The target was a bacterial conserved domain protein, possibly a single domain of it: MQLRYPIDLTIEEYNEQKAWEHAELDHCPFHPEGGCDLARHGTYPRKFPEYCLVPRWYCPSAHKTISLLPDFLASRFPEL

The starting binder was a 112-residue nanobody: EVQLVESGGGLVQAGGSLRLSCVASGIGADVDNMAWYRQPPGNERDWVATISRRQIVYADSVKGRFTVSRDNAKNTLYLQMNSLEPEDTATYYCWDWDRKIWGQGTLVTVSS

Backbone model:
Amino acid sequence: MQLRYPIDLTIEEYNEQKAWEHAELDHCPFHPEGGCDLARHGTYPRKFPEYCLVPRWYCPSAHKTISLLPDFLASRFPEL
Amino acid sequence: EVQLVESGGGLVQAGGSLRLSCVASGIGADVDNMAWYRQPPGNERDWVATISRRQIVYADSVKGRFTVSRDNAKNTLYLQMNSLEPEDTATYYCWDWDRKIWGQGTLVTVSS
């Protein structure tokens, strides 16, 4: 499952600050009422538009990973 | 006790827009740590977006089309839905992460 968040950083600033290390995921989308052991599960690389790392979590009860992607990664542009 | 009531659902054509509201009422009500979920007909309830005290997070499927916001003075959570598609047809629920309560839901039907 891929989640998107707005971020004030450019991809260059994100990489320089290693912002994936400070990313948080407070709640499991699959278990709103709780009862899962959501845990940080490393990172993975994205190469476009520029190399960076994306943080991941794993939900054992759902057998699913959750990735938290800054908005600049998917060629995503705000609509006007 | 706190209660959540959604409104703004209805029938809309594909490509259209709707704005949903979720009003929190009762003593101590707030909308500081909220989410939107949706349940398509015959399917499980799916997460759409979270708006917490410090960040906003969207499901990839609604990125660029949906915007979550709040008005703390009115204890109201909003979901602006643009470029609606038939796949967005669902009952939409607000959820309070702190109090662990659901709203009653508001039905959105997107016709082709």
């Amino acid at each position: 499952m891929q989640l998107r968040y707005p971020i004030d950083l450019t991809i260059e600033e994100y990489n320089e600050q290693k912002a994936w290390e400070h990313a948080e995921l407070d709640h499991c989308p699959f278990h709103p009422e709780g009862g899962c052991d959501l845990a940080r599960h490393g990172t993975y690389p994205r190469k476009f538009p520029e190399y960076c790392l994306v943080p991941r979590w794993y939900c054992p009860s759902a057998h699913k990973t959750i990735s938290l992607l800054p908005d600049f990664l998917a060629s995503r542009f705000p609509e006007l | 006790e706190v209660q959540l009531v959604e409104s703004g659902g209805g029938l809309v054509q594909a490509g259209g827009s709707l704005r949903l509201s979720c009003v929190a009422s009762g003593i101590g009500a707030d909308v500081d740590n909220m989410a939107w979920y949706r349940q398509p007909p015959g399917n499980e309830r799916d997460w759409v977006a979270t708006i917490s005290r410090r960040q906003i997070v969207y499901a990839d499927s609604v990125k660029g089309r949906f915007t979550v916001s709040r008005d703390n003075a009115k204890n109201t959570l909003y979901l602006q839905m643009n470029s609606l598609e038939p796949e967005d047809t669902a009952t939409y629920y607000c959820w309070d992460w702190d109090r662990k309560i659901w709203g009653q839901g508001t039905l959105v039907t997107v016709s082709s």

The site combined target strands (Met1 to Pro6, Leu68, Leu69 and Asp71) with a loop spanning Glu24 to Glu33. The binder's CDR2 reached both parts, while CDR1 and CDR3 met the loop, helped by framework residues. Numbering is sequential along each chain and follows no antibody scheme.

All structures and effects here were computed, not measured. Each round began from the best design so far, called the reference.

## Round 1: Positions 95 and 100

Binder Trp95, which lay against target Pro32 and Glu33, was mutated to Tyr, and Lys100, which grazed Glu33, to Phe. Relative to the reference, the pair greatly weakened the predicted association. No reliable pose emerged, so neither mutation could be singled out.

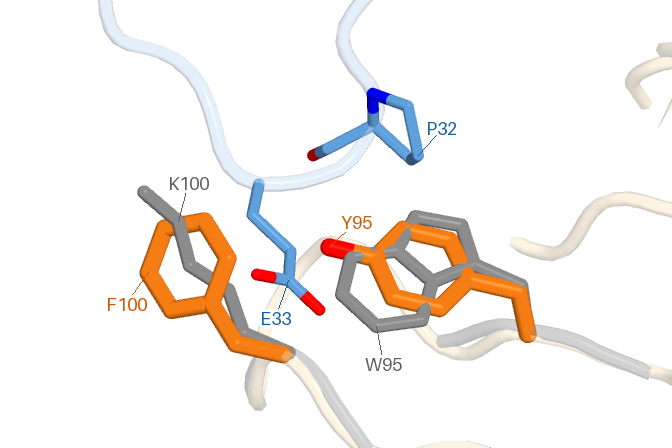
Trp95 to Tyr and Lys100 to Phe, overlaid on the earlier pose near target Pro32 and Glu33, with old side chains gray, new ones orange and target residues blue. Only one of the repeated predictions is pictured each time, with dashes for its possible hydrogen bonds; the discussion ignores those that don't recur across predictions.

## Round 2: Position 97

Binder Trp97, resting on target His27 and Pro32, became Tyr. With this mutation, predicted binding was enhanced, and the variant became the reference. Tyr97 kept both contacts. Binder Trp95 gained a hydrogen bond to the Pro32 backbone, while binder Trp102 lost one to Glu33. The smaller ring may have let CDR3 settle better.

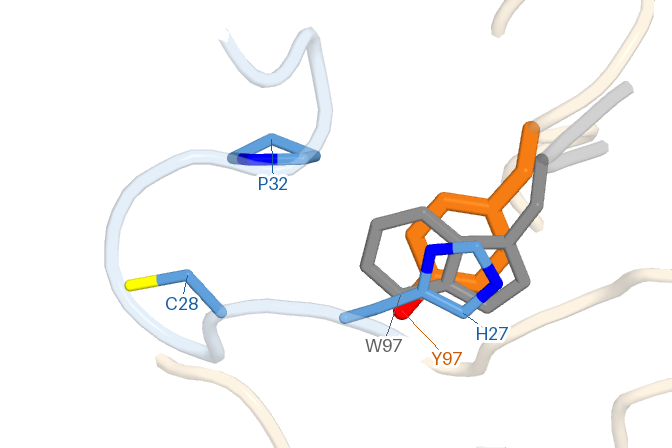
Trp97 to Tyr beside target His27, Cys28 and Pro32.

## Round 3: Positions 52 and 55

Ser52 to Asn and Gln55 to Ile replaced binder residues that hydrogen-bonded, respectively, to target Asp26 and to the backbone of Glu24 and Asp26. The direction of predicted binding was steeply downward. The binder could not be placed with confidence, perhaps because its polar fit to the loop was disrupted.

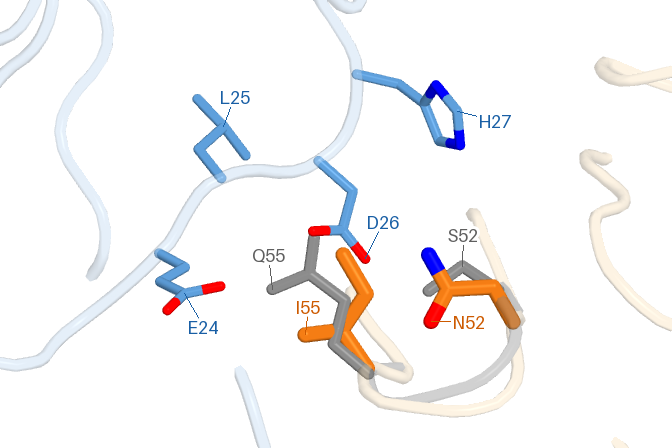
Ser52 to Asn and Gln55 to Ile, overlaid near target Glu24 to His27.

## Round 4: Position 58

Binder Tyr58, which paired backbones with target Arg4 and leaned on Pro6, became Trp. Predicted affinity went up, and the mutation was kept. Trp58 preserved the backbone hydrogen bond and covered Arg4, Tyr5 and Pro6, suggesting that a broader ring suited this strand.

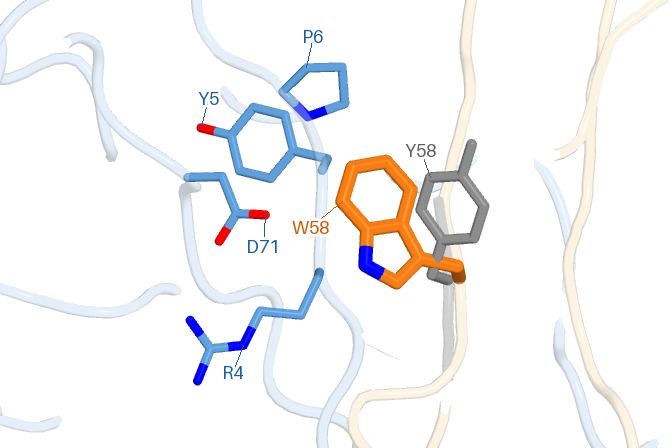
Tyr58 to Trp beside target Arg4, Tyr5, Pro6 and Asp71.

## Round 5: Positions 33 and 97

Binder Asn33, hydrogen-bonded to target His27, became Gly, and Tyr97, against His27 and Pro32, returned to Trp. This form was predicted to grip far less tightly. Trp97 kept the packing, but Gly33 made no lasting contact, and binder Ser52 and Trp95 lost hydrogen bonds. Glycine may have loosened CDR1, adding to the cost of reversing round 2.

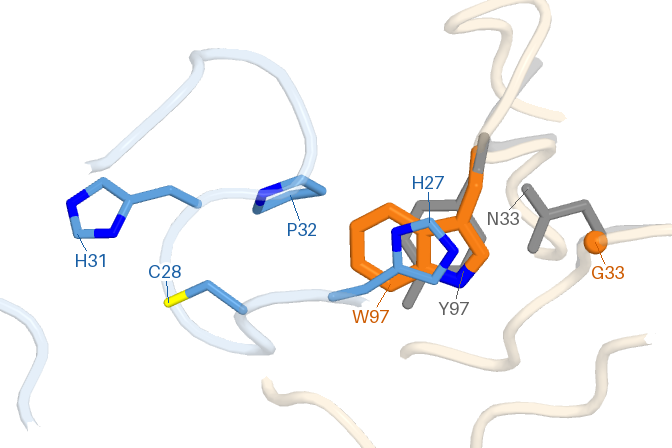
Asn33 to Gly and Tyr97 to Trp near target His27 and Pro32.

## Round 6: Position 58

Trp58 to Leu replaced the binder ring covering target Arg4, Tyr5 and Pro6. It made for a far worse predicted binder. Leu58 retained only the backbone bond, and new contacts from binder Ile56 and Lys63 did not compensate. Hydrophobicity alone was apparently no substitute for a flat ring.

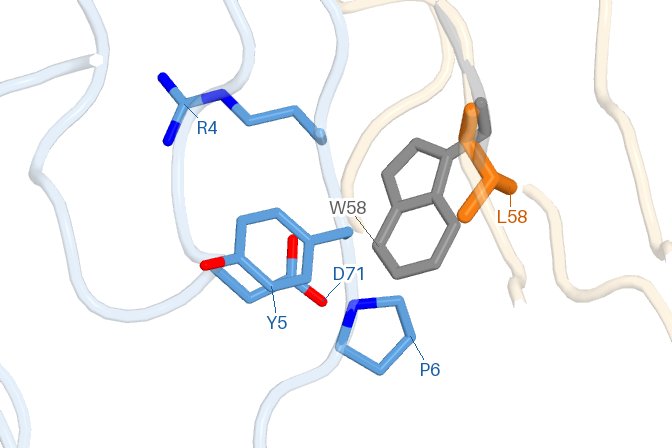
Trp58 to Leu beside target Arg4, Tyr5 and Pro6.

## Round 7: Position 58

Binder Trp58, over the same target residues, next became Gln. This weakened the modelled association relative to the reference. Gln58 also kept only the backbone bond, again implicating lost packing. The contacts did not explain why it cost less than Leu.

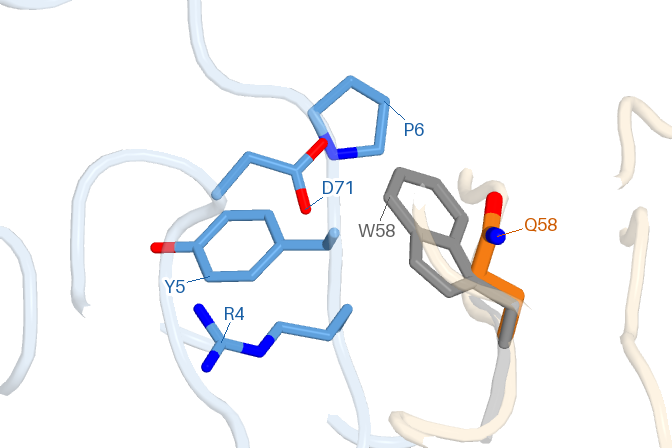
Trp58 to Gln beside target Arg4, Tyr5 and Pro6.

## Round 8: Positions 54 and 59

Binder Arg54, salt-bridged to target Glu24 and Asp26, became Ser, and Ala59, which brushed target Gln2, became Ile. With both present, computed binding appeared enhanced, giving a new reference. Ser54 hydrogen-bonded to Asp26, and Ile59 took over contact with target Met1 from binder Trp47. Binder Lys63 no longer sat close to target Arg4, possibly easing repulsion between positive charges. Either mutation could have driven the gain.

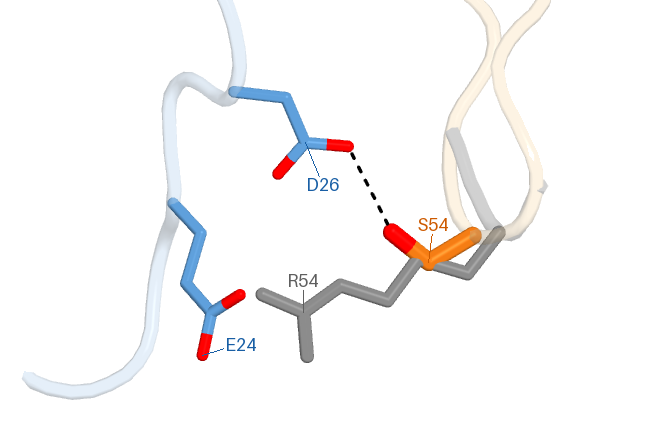
Arg54 to Ser beside target Glu24 and Asp26.

## Round 9: Positions 52 and 97

Binder Ser52, bonded to target Asp26, became Arg, and Tyr97, on target His27 and Pro32, became Thr. Predicted binding moved sharply downward. There was no dependable pose, though crowding at 52 and loss of the ring at 97 were both plausible causes.

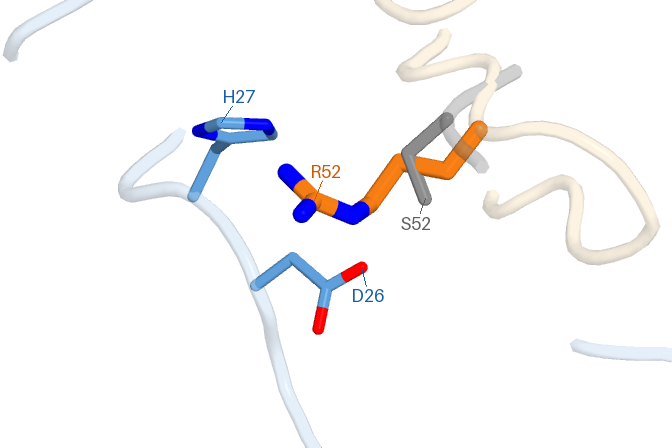
Ser52 to Arg, overlaid near target Asp26 and His27.

## Round 10: Positions 33 and 57

Binder Asn33, bonded to target His27, became Ala, and Val57, lightly touching target Arg4, Tyr5 and Leu68, became Thr. Predicted affinity fell steeply. The pose was too uncertain for contacts to explain the loss.

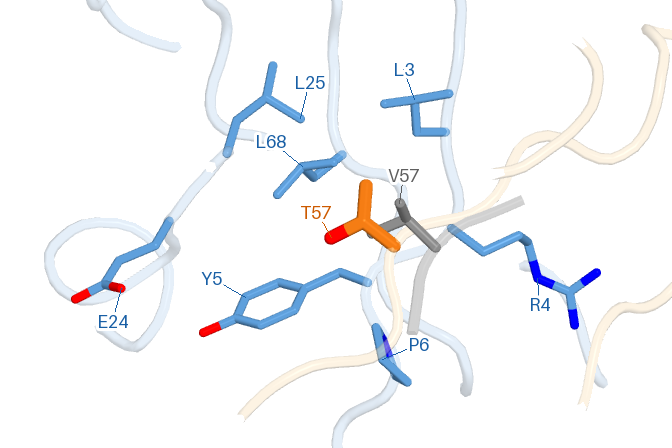
Val57 to Thr among target residues including Arg4, Tyr5 and Leu68.

## Round 11: Position 52

Ser52 to Thr added a methyl group to a binder residue bonded to target Asp26. This form was expected to grip about as tightly, and the reference stayed. Thr52 merely grazed His27, and both the Asp26 bond and binder Asn33's bond to His27 disappeared. Neither bond therefore seemed indispensable.

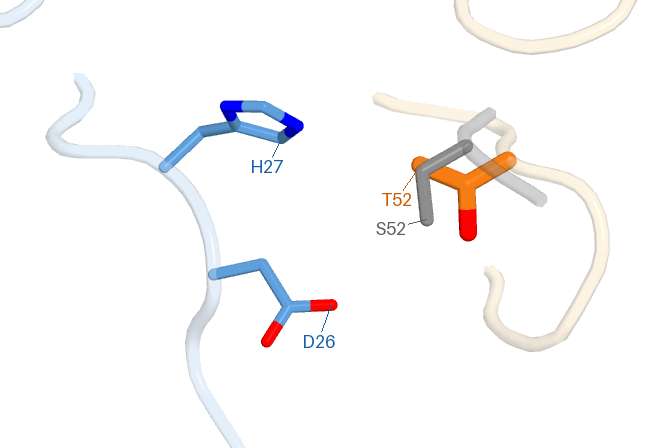
Ser52 to Thr beside target Asp26 and His27.

## Round 12: Positions 33 and 97

Asn33 to Val and Tyr97 to Glu changed two binder partners of target His27, the latter also touching Pro32. They made for a much worse predicted binder, with no trustworthy pose. A carboxylate probably suited the nonpolar proline poorly, although Val33 may have contributed.

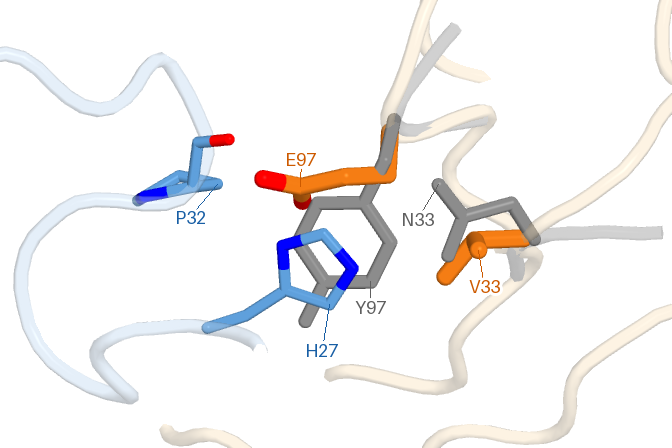
Asn33 to Val and Tyr97 to Glu, overlaid near target His27 and Pro32.

## Round 13: Position 58

Binder Trp58, now contacting target Asp71 as well as Arg4, Tyr5 and Pro6, became Arg. The predicted association was weaker than the reference's. Arg58 kept its Arg4 contacts and formed a salt bridge with Asp71, but left Tyr5 and Pro6. The charge pair apparently could not repay the lost packing.

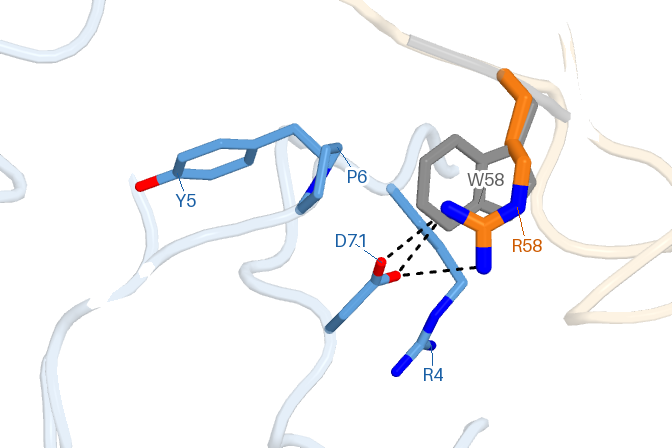
Trp58 to Arg beside target Arg4, Tyr5, Pro6 and Asp71.

## Round 14: Positions 33 and 95

Binder Asn33, bonded to target His27, became Thr. Binder Trp95, which lay on target Pro32 and Glu33 and bonded to the Pro32 backbone, became Phe. With both mutations, modelled binding appeared greatly diminished. The new residues touched the same partners without hydrogen bonds, and binder Ser52, Ser54 and Gln55 lost their bonds to Asp26. Despite added contacts to Leu3 and Glu33, this suggested a poorer fit along the loop.

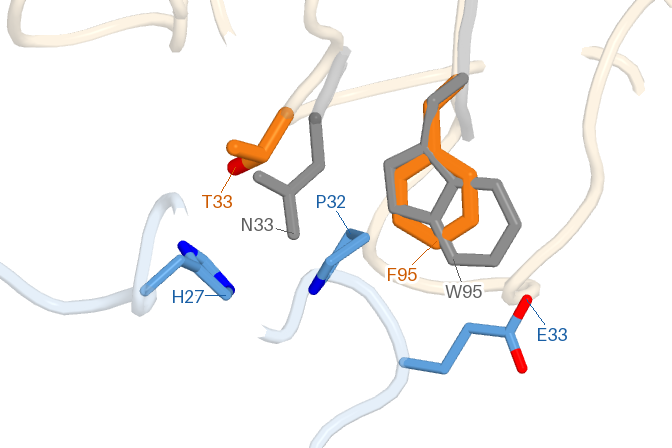
Asn33 to Thr and Trp95 to Phe near target His27, Pro32 and Glu33.

## Round 15: Position 55

Binder Gln55, which bonded to the target backbone at Glu24 and Asp26 and nestled against Leu25 and Asp26, became Phe. The predicted direction was strongly downward. Phe55 only skimmed the loop, binder Ser52 and Ser54 lost their Asp26 bonds, and binder Trp58 lost contact with Tyr5. The glutamine amide probably anchored CDR2 through bonds that a phenyl ring cannot supply.

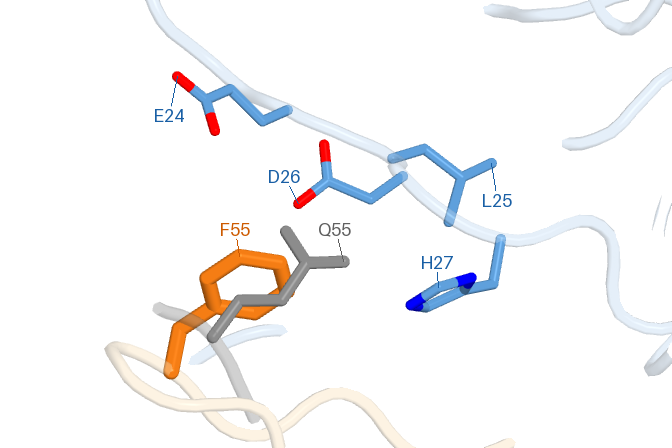
Gln55 to Phe beside target Glu24 to His27.

## Round 16: Position 56

Binder Ile56, in marginal contact with target Arg4, Tyr5 and Pro6, became Val. Predicted affinity stayed about the same, and the mutation was not kept. Val56 rested on Pro6, so the missing carbon seemed to matter little.

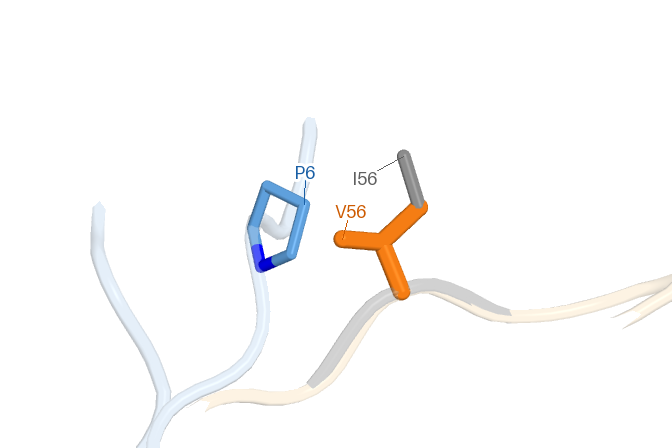
Ile56 to Val beside target Pro6.

## Round 17: Position 59

Binder Ile59, against target Met1, became Phe. This form was predicted to grip less tightly. Phe59 still met Met1, as did binder Trp47 once more, but binder Lys63 returned to target Arg4, possibly restoring the repulsion.

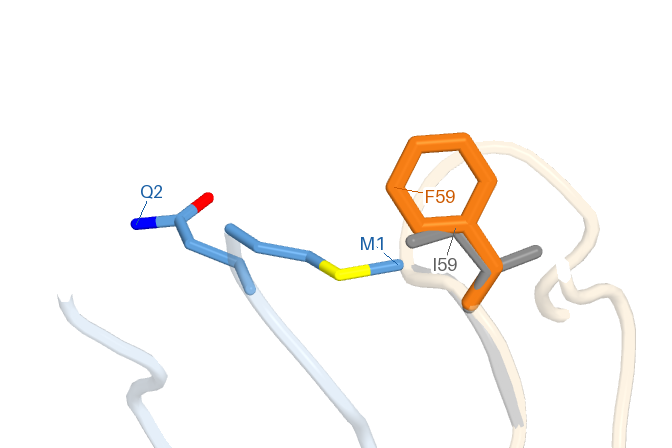
Ile59 to Phe beside target Met1 and Gln2.

## Round 18: Positions 52 and 97

Binder Ser52, bonded to target Asp26, became Asn, and Tyr97, on target His27 and Pro32, became Leu. The result was a far worse predicted binder, without a settled pose. Asn52 had also featured in round 3, which cast suspicion on it, but it was never tested alone.

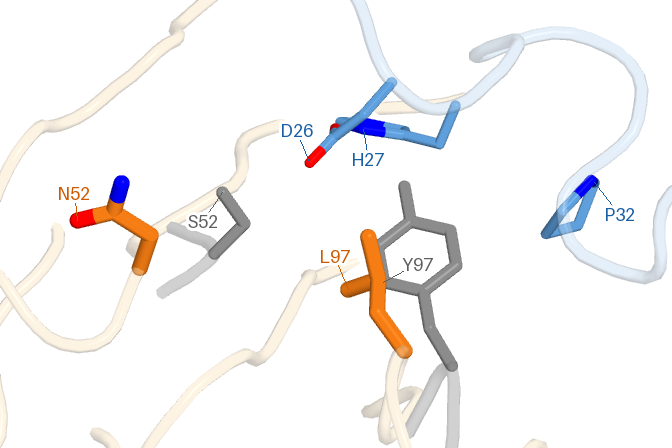
Ser52 to Asn and Tyr97 to Leu, overlaid near target Asp26, His27 and Pro32.

## What the predictions favored

The best design came from round 8 and carried Arg54 to Ser, Tyr58 to Trp, Ala59 to Ile and Trp97 to Tyr. It had a confidently modelled interface and far better predicted binding than the start.

Its sequence was: EVQLVESGGGLVQAGGSLRLSCVASGIGADVDNMAWYRQPPGNERDWVATISRSQIVWIDSVKGRFTVSRDNAKNTLYLQMNSLEPEDTATYYCWDYDRKIWGQGTLVTVSS

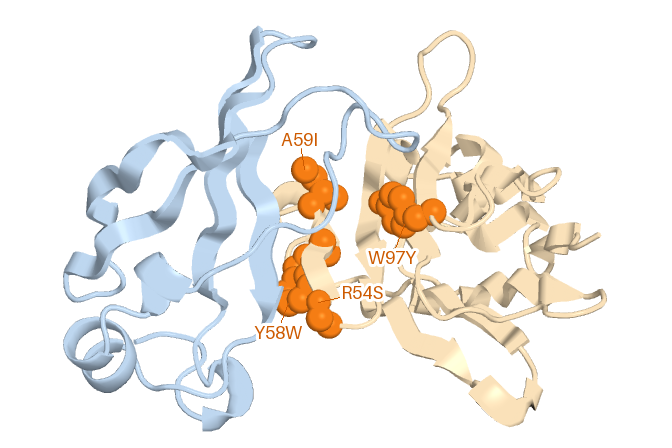
The final complex, with the target pale blue, the binder pale orange and side chains that differ from the start as orange spheres.

Along the target's strands, the predictions favored backbone pairing through binder positions 58 and 60, with Asp60 salt-bridged to target Arg4. Position 58 did best with the broad ring of Trp, and position 59 preferred Ile to Phe against target Met1.

At the target's loop, they favored Gln55 bonding to the backbone, small hydroxyl side chains at 52 and 54 beside target Asp26, and Tyr97 against target His27 and Pro32. Binder Tyr37, Trp95 and Trp102 completed an aromatic surround for Pro32. Keeping Asn33 and Trp95 looked prudent, although both were changed only alongside other mutations.

The changes to avoid, by these predictions, were a nonaromatic residue at 58 and a hydrophobic one at 55. Paired mutations also cautioned, less firmly, against Asn or Arg at 52 and against removing the ring at 97.